# Nanobody mutations against a Bradyrhizobium metallo-hydrolase

A phenylalanine on a helix stood out in a site otherwise built mostly from loops, many of them carrying charged residues. The site belonged to an M20/M25/M40 family metallo-hydrolase from Bradyrhizobium, and the binder was a 116-residue nanobody (VHH). All structures and effects on binding were a prediction model's presumably sensible estimates, and none was measured.

Target sequence: MSSNPFDAAAILDGIRRWVEIESPTERPDQVNKLADLVASGYRELPATVERVAGRDGCGDHLAVRSSWGQEAPGILVLSHLDTVHPMGFIERLPFKIDGDVAFGPGIYDMKGGAYLAYHAFRQICADSARPPLGITQLYVSDEEIGSPTSRALIEAEGRKAKYVLVTEPAR

Starting nanobody: QVQLVESGGGLVRTGGSLRLSCAASGSVSDDWIWKWYRQAPGLQREWIATILAGFPPDYASSVEGRFTGSRENEETVYLYLNNLEPEDTAVYYCEVFDRTTRRRYWGQGTQVTVSS

The predicted pose of the binder on its target:
């Protein structure tokens, strides 16, 4: 099977699956369904998944750590799983591709970028050589309300990181 | 900039009804997302409802079937509170979220007090 890192159809199918699990910040049961899917994607990769239980009406957070490079400062990738859209939004604006543009609730902010972070990690793991820096990928579930339950986690991981990448779109 | 003003709160007896409104001043858009929250003394703020033009409102389970949200126009949303109970006593807040700039705006709240 080809390991083409830029297989658009495969990438779009992956993004679709994340978009189709609606994850409003206020519905921790739904955010946790998406967190389950995301965590499952790392099951066969050289990474550990730490799941931080949600509180205060928010869903769980995921900290995914590469099996390499974790003894020194490395790369932190920040993503979030929650969206601002209400349940049912996807029935009126379903995932679809129109020309060069993909549409869907939360695709822009930020399931598209979050999936690409996951996809990039998979591609790195498929290469024969490991990069010198370790990678930690955070997926938080309360970003749309200011990260009240994930802030400590973000700050702790940020203090350890050499570089921080944010896959959320610029405003 | 957007300013939000809630109104319609007051004192009602158990089983009563109120209509809360949230009015925006300034430029707002049909695709902005409106939310209602409430906060009783000593408790955390509780999400109640989400309202977006063209979509059915979403409700917290604690109020579903008793509260109804609606959007009347670009600048005004309502929350109809029916079959009120003393546990519904709280300050009720509205929030609007601008999807383009990702800014949030909050009102100052309106007090609802439900007497037995």
């Amino acid at each position: 099977m080809s390991s083409n890192p830029f297989d658009a159809a495969a990438i779009l199918d992956g993004i679709r699956r994340w978009v189709e699990i609606e994850s409003p910040t206020e519905r921790p049961d739904q955010v946790n369904k998406l967190a389950d899917l995301v965590a499952s994607g790392y099951r066969e990769l050289p990474a550990t998944v730490e799941r931080v239980a949600g509180r205060d009406g928010c869903g769980d957070h995921l900290a995914v750590r590469s099996s390499w490079g974790q003894e020194a400062p490395g790369i932190l990738v920040l993503s979030h799983l929650d969206t601002v859209h209400p349940m049912g939004f996807i029935e009126r604006l379903p995932f679809k591709i129109d020309g060069d543009v993909a549409f869907g609730p939360g695709i822009y902010d930020m399931k598209g970028g979050a999936y690409l972070a996951y996809h990039a990690f998979r591609q790195i793991c498929a290469d024969s050589a490991r990069p010198p820096l370790g990678i930690t990928q955070l997926y938080v579930s309360d970003e749309e309300i200011g990260s009240p339950t994930s802030r400590a986690l973000i700050e702790a991981e940020g203090r350890k990181a050499k570089y921080v990448l944010v896959t959320e779109p610029a405003r | 900039q957007v300013q939000l003003v809630e109104s319609g709160g007051g004192l009602v007896r158990t089983g009563g009804s109120l209509r809360l409104s949230c009015a925006a001043s300034g430029s707002v858009s049909d695709d902005w997302i409106w939310k209602w929250y409430r906060q009783a003394p000593g408790l955390q703020r509780e999400w109640i409802a989400t309202i977006l033009a063209g979509f059915p409102p979403d409700y917290a389970s604690s109020v579903e079937g008793r509260f109804t949200g609606s959007r009347e126009n670009e600048e005004t949303v309502y929350l109809y509170l029916n079959n009120l109970e003393p546990e519904d006593t709280a300050v009720y807040y509205c929030e609007v979220f601008d999807r383009t700039t990702r800014r949030r705006y909050w009102g100052q709240g309106t007090q609802v007090t439900v007497s037995s």

Numbering ran sequentially along each chain, without an antibody scheme. Each variant was made from the baseline, the best design up to that point.

## L52→V + R102→Y

In the binder's CDR2, L52 rested against target P86 and F89. In CDR3, R102 formed salt bridges with target D109, E144 and E168, but lay near the like charge of target R171, with which it shared a backbone hydrogen bond. Modeling suggested that the binder gained affinity upon these mutations, and the variant became the baseline.

V52 kept the P86 contact, and Y102 settled against target Y108 and D109. Binder K35 and R99 gained hydrogen bonds to the target's V84 backbone and H85, respectively. Aromatic packing and less repulsion may have outweighed the lost salt bridges, although neither mutation was tested alone.

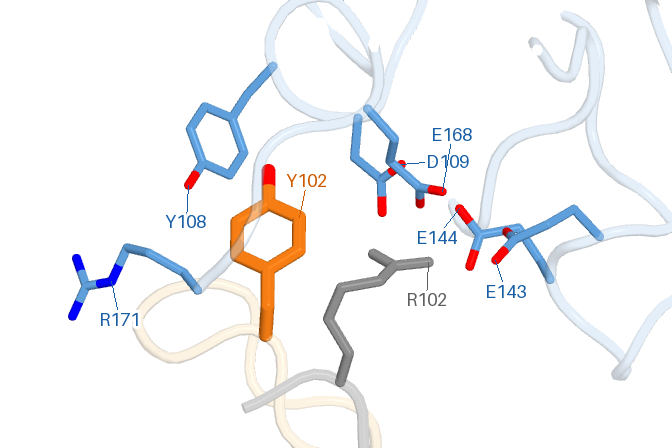
R102→Y, with the old side chain gray, the new one orange, and target residues including Y108, D109 and R171 blue. Throughout, dashed lines are the polar contacts of just the one model drawn; the discussion ignores those that don't recur across predictions.

## D31→Y + F55→Q

Binder D31 in CDR1 grazed target R92, while F55 in CDR2 covered target G88, F89 and R92. Together, the mutations gave a severely compromised predicted affinity and were dropped.

The model could not place the binder reliably. Putting a polar amide where a ring had met F89 was one possible cause, inseparable from the change at position 31.

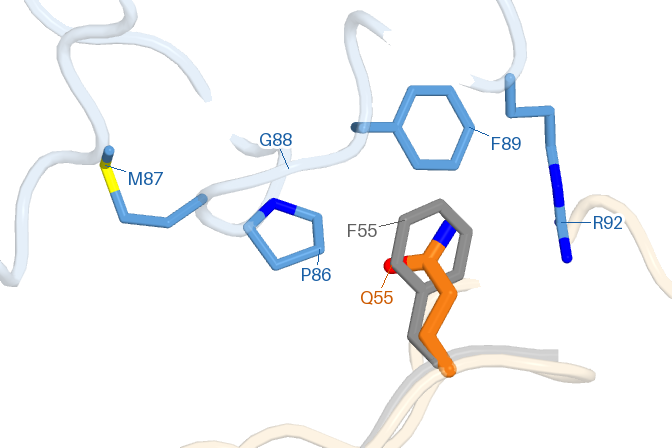
F55→Q, overlaid on the baseline's pose, with target G88, F89 and R92.

## R99→L

R99 in the binder's CDR3 lay against target H85 and F89 and hydrogen-bonded to H85. The modeled interface after the mutation was plausibly more stable, and L99 was carried forward.

Leucine touched both rings without the hydrogen bond, while binder I33 lost contact with H85. This spot apparently valued a nonpolar fit above a charged hydrogen-bond donor.

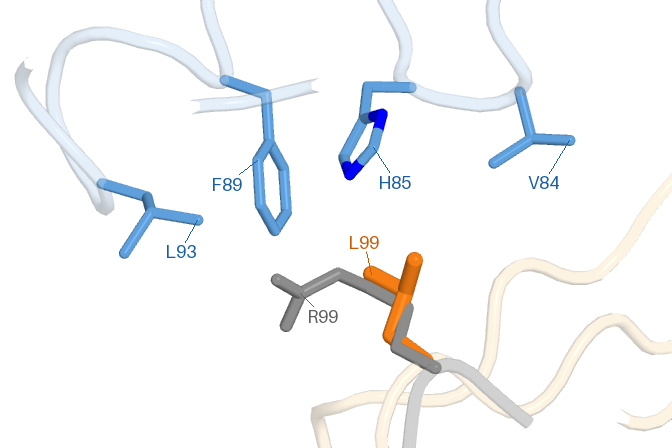
R99→L beside target V84, H85, F89 and L93.

## A53→Y + F55→Y

In CDR2, binder A53 made a backbone hydrogen bond to target R92, and F55 contacted target G88, F89 and R92. Modeling suggested that the binder lost affinity with the two tyrosines, so the baseline stood.

All those contacts survived, and Y55 added a hydrogen bond to the G88 backbone. The contacts did not explain the loss.

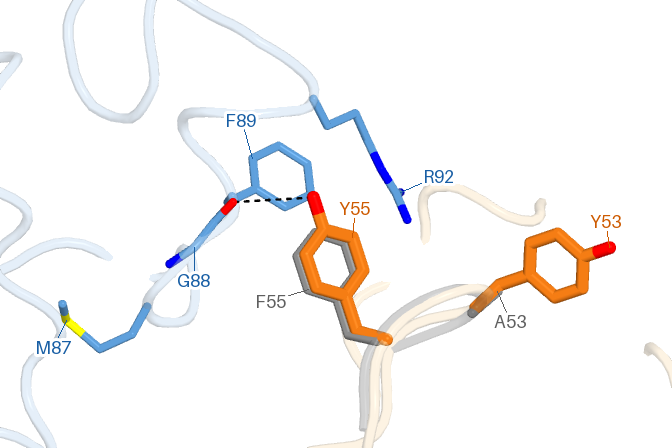
A53→Y and F55→Y beside target M87, G88, F89 and R92.

## T50→V

Binder T50 in CDR2 only brushed target P86. Introduced there, valine compromised the computed affinity and was not kept.

V50 had no persistent target contact. Because valine resembles threonine in size and branching, the missing hydroxyl may have mattered, perhaps to the binder's local structure.

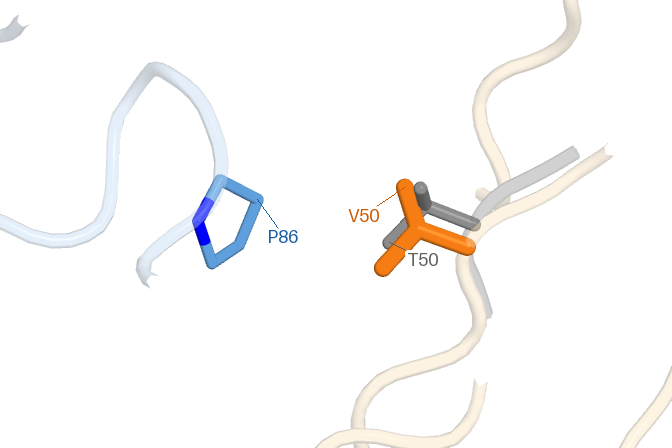
T50→V beside target P86.

## L99→V

Binder L99 sat against target H85 and F89. After the mutation, the predicted interface was much less stable, and leucine stayed.

V99 scarcely reached H85 and lost F89. Gains elsewhere, between binder D31, I33 and T50 and target R92, H85 and P86 respectively, did not compensate. Valine was probably too short to span rings that both leucine and arginine had reached.

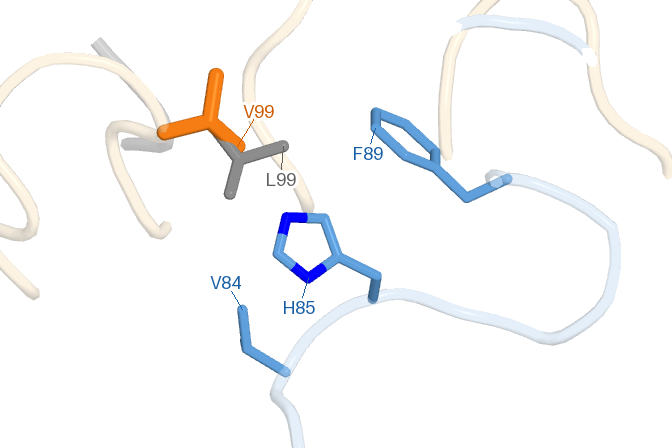
L99→V beside target V84, H85 and F89.

## W32→Y + F55→L

Binder W32 in CDR1 had no lasting target contact, whereas F55 lay across target G88, F89 and R92. Modeling suggested a gain in affinity, and both mutations entered the baseline.

Y32 also stayed off the target, and L55 retained G88 and F89 but released R92. Binder D31 gained a salt bridge with R92, while binder I33 and W47 picked up target H85 and R27, respectively. The smaller leucine may have freed R92 to pair with D31, or Y32 may have shifted CDR1.

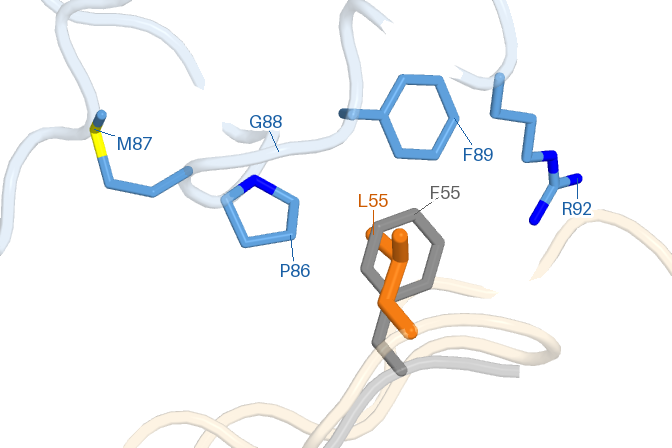
F55→L beside target G88, F89 and R92.

## T50→P + Y102→F

Binder T50 now rested on target P86, and Y102 on target Y108 and D109. The paired mutations lowered the expected affinity and were set aside.

P50 still met P86, but F102 kept only Y108, and the salt bridge from binder D31 to target R92 disappeared. The tyrosine hydroxyl may have supported the D109 contact, or proline may have strained the backbone.

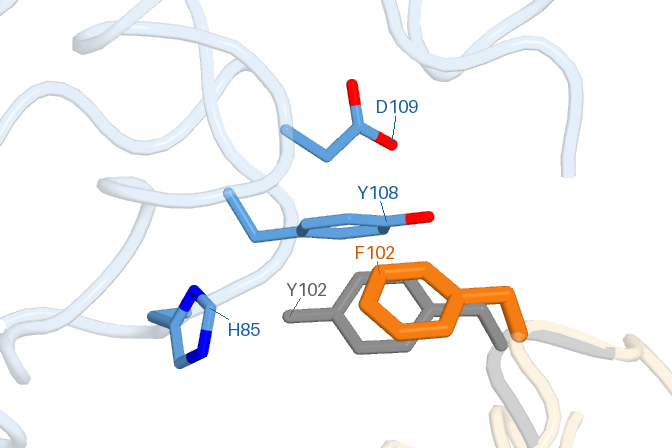
Y102→F beside target H85, Y108 and D109.

## L55→I + R103→F

Binder L55 touched target G88 and F89, while R103 in CDR3 sat near the similarly positive target R171. The modeled interface was plausibly about as stable as before, and the baseline was unchanged.

I55 preserved leucine's contacts, F103 skimmed R171, and binder Y102 gained contact with R171. Position 55 seemed to tolerate either aliphatic shape, and removing the like charge brought no evident benefit in this pairing.

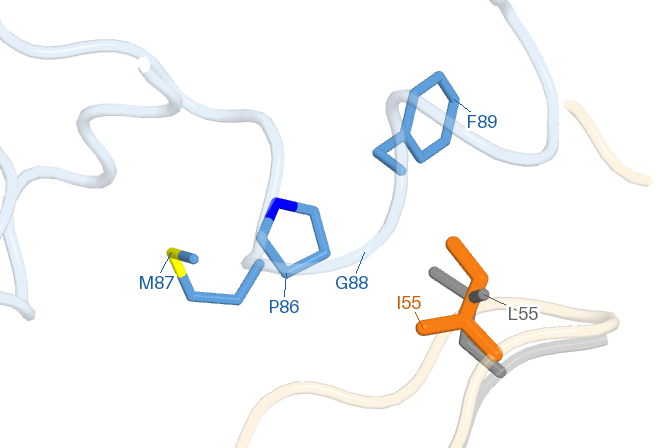
L55→I beside target P86, M87, G88 and F89.

## V52→L + Y102→M

In this baseline, binder V52 contacted target P86 and F89, and Y102 met target Y108 and D109. Modeling suggested that the mutations cost affinity, and neither was adopted.

L52 kept the same partners, but M102 merely grazed target D109 and R171. Binder I33 lost target H85, and binder A53 lost its hydrogen bond to target R92. Losing the ring against Y108 was a likely factor, though a bulkier residue 52 could also have displaced CDR2.

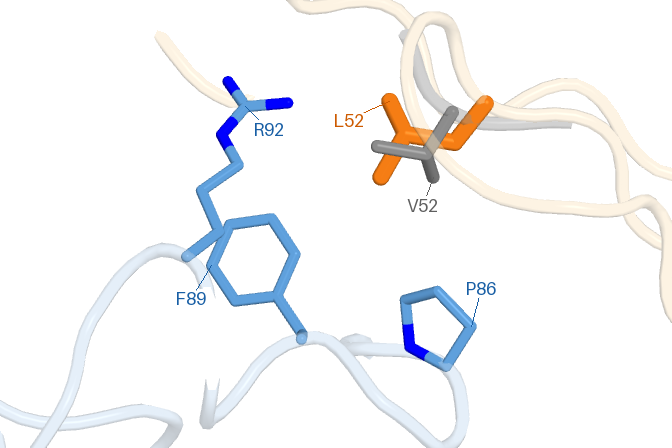
V52→L beside target P86, F89 and R92.

## K35→N + Y102→D

Binder K35 in CDR1 formed a salt bridge with target E26, while Y102 lay against target Y108 and D109. Introduced together, the mutations sharply reduced predicted affinity and were discarded.

N35 made no stable contact, and binder I33 lost target H85. D102 paired with target R171 but also approached the negative D109. The lost E26 bridge, lost aromatic packing and new repulsion could each have contributed.

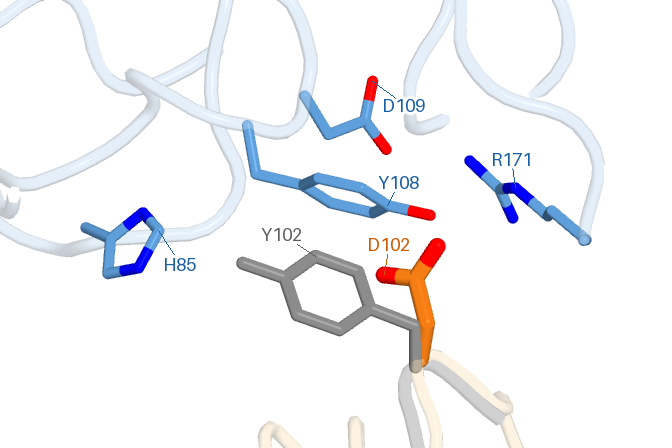
Y102→D beside target H85, Y108, D109 and R171.

## A53→W + Y102→I

Binder A53 held target R92 through a backbone hydrogen bond, and Y102 leaned on target Y108 and D109. The computed interface after these mutations was plausibly less stable, so the baseline remained.

W53 kept the backbone bond, whereas I102 left both partners and only brushed target R171. Isoleucine probably substituted poorly for the flat ring, although a cost from tryptophan could not be excluded.

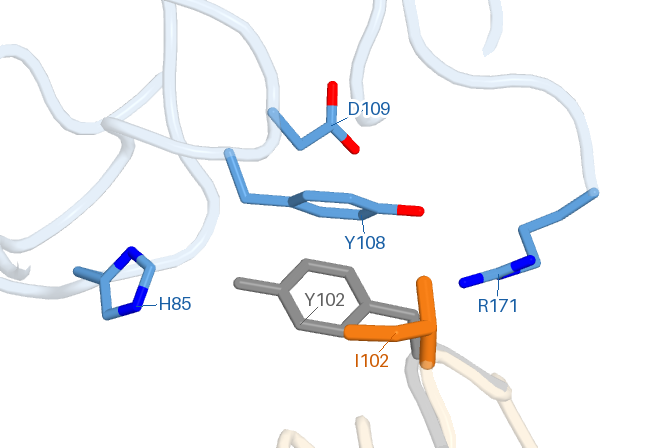
Y102→I beside target H85, Y108, D109 and R171.

## T50→Y + A53→D

Binder T50 touched target P86, and A53 had its backbone bond to target R92. Modeling indicated a loss of affinity, and the variant was not pursued.

Y50 kept P86 and added packing and a hydrogen bond with target E26. D53 retained the backbone bond without forming a salt bridge. Binder Y102 gained target R171, but I33 lost target H85, suggesting that the large Y50 might have nudged the interface out of register.

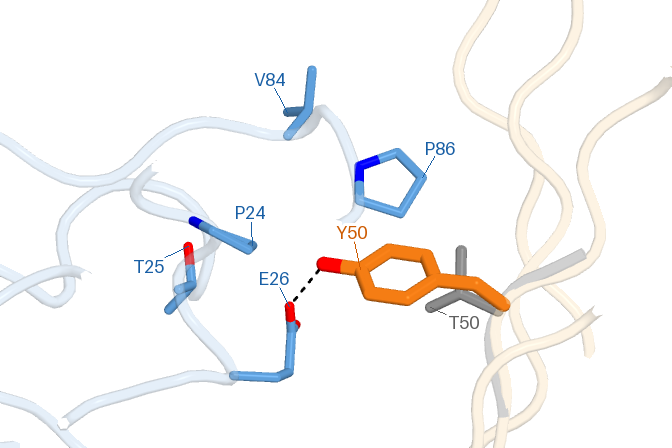
T50→Y with target residues including E26, V84 and P86.

## F97→L

F97 in the binder's CDR3 rested on target V84. Leucine at this position gave a weaker predicted affinity, and phenylalanine was retained.

L97 still touched V84, so no lost partner accounted for the result. The broader ring may have filled the space better or supported neighboring binder residues.

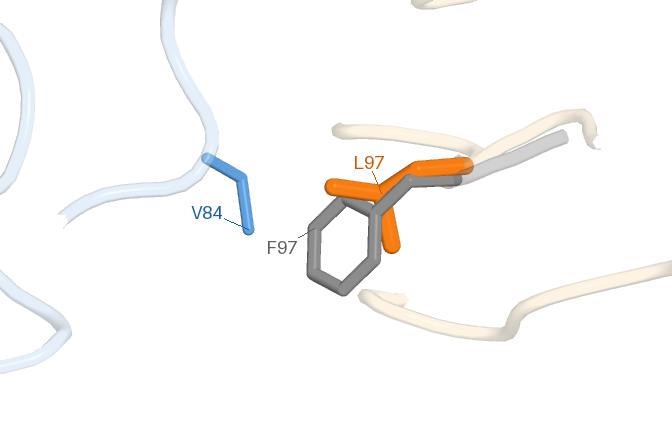
F97→L beside target V84.

## Y59→F + R103→N

Binder Y59 in CDR2 made a backbone hydrogen bond to target R27, and R103 lay near target R171. The interface was predicted to be about as stable as before, leaving the baseline in place.

F59 preserved the bond, which needed no side-chain hydroxyl, and N103 had no consistent target contact. Neither change appeared to matter much, unless their effects canceled.

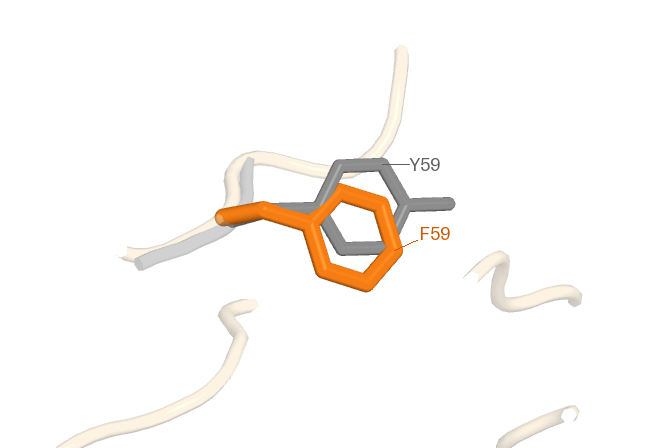
Y59→F, with no target residue near enough to be drawn.

## K35→D

Binder K35 was paired with the carboxylate of target E26. Modeling suggested that, upon this charge reversal, the binder lost a great deal of affinity, and lysine stayed.

No dependable binding arrangement emerged. Aspartate presumably replaced an attraction with a repulsion, which fitted the large predicted loss in the earlier variant that removed this lysine.

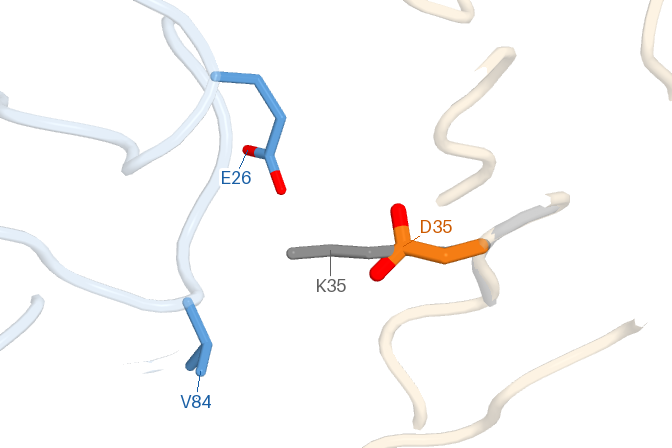
K35→D, overlaid on the baseline's pose, with target E26 and V84.

## T50→Y + R103→Y

Binder T50 contacted target P86, and R103 faced the like charge of target R171. The two tyrosines compromised the modeled affinity and were not carried forward.

Y50 again touched P86 and hydrogen-bonded to target E26, while Y103 hardly reached R171. Binder I33 again lost target H85. Since other replacements of R103 had appeared tolerable, bulk at position 50 was the likelier cause.

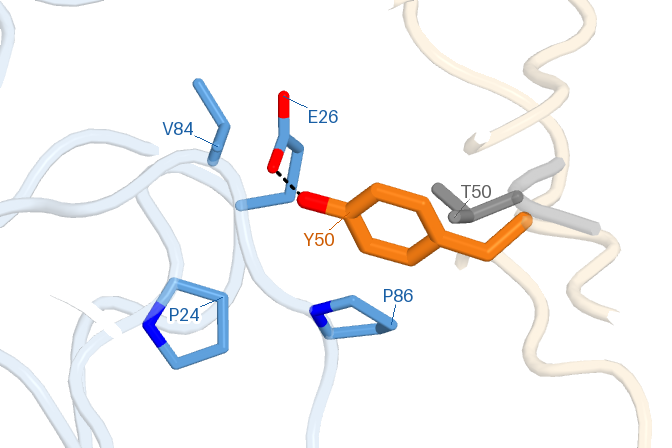
T50→Y beside target P24, E26, V84 and P86.

## W32→Y + L52→V + F55→L + R99→L + R102→Y

The best design overall combined these five mutations. It had a confidently modeled interface and was predicted to bind far better than the starting nanobody.

Final nanobody: QVQLVESGGGLVRTGGSLRLSCAASGSVSDDYIWKWYRQAPGLQREWIATIVAGLPPDYASSVEGRFTGSRENEETVYLYLNNLEPEDTAVYYCEVFDLTTYRRYWGQGTQVTVSS

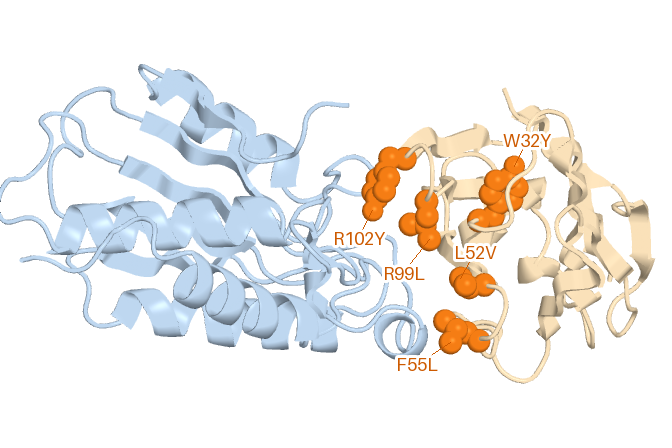
The final complex, with the target pale blue, the binder pale orange and side chains that differ from the start as orange spheres.

## What the predictions favored

Along the target's stretch from V84 to F89, the predictions favored nonpolar side chains of suitable reach. Binder F97 and I33 covered V84, V52 met P86 and F89, and leucine or isoleucine at 55 met G88 and F89. Leucine at 99, spanning H85 and F89, was the only improvement isolated by a single mutation.

Around that patch, they favored binder K35 opposite target E26, a small threonine at 50 beside target P86, and tyrosine at 102 against target Y108 and D109, although 102 was never changed alone. Salt bridges from binder D31, D58 and R104 to target R92, R27 and E144, respectively, added to the interface but were not individually tested. Binder positions 59 and 103 looked the most tolerant.

The predictions argued against removing or reversing the binder's charge at 35, shortening 99, or giving up the rings at 97 and 102. They also disfavored variants with tyrosine at 50 or 55, despite the extra hydrogen bonds.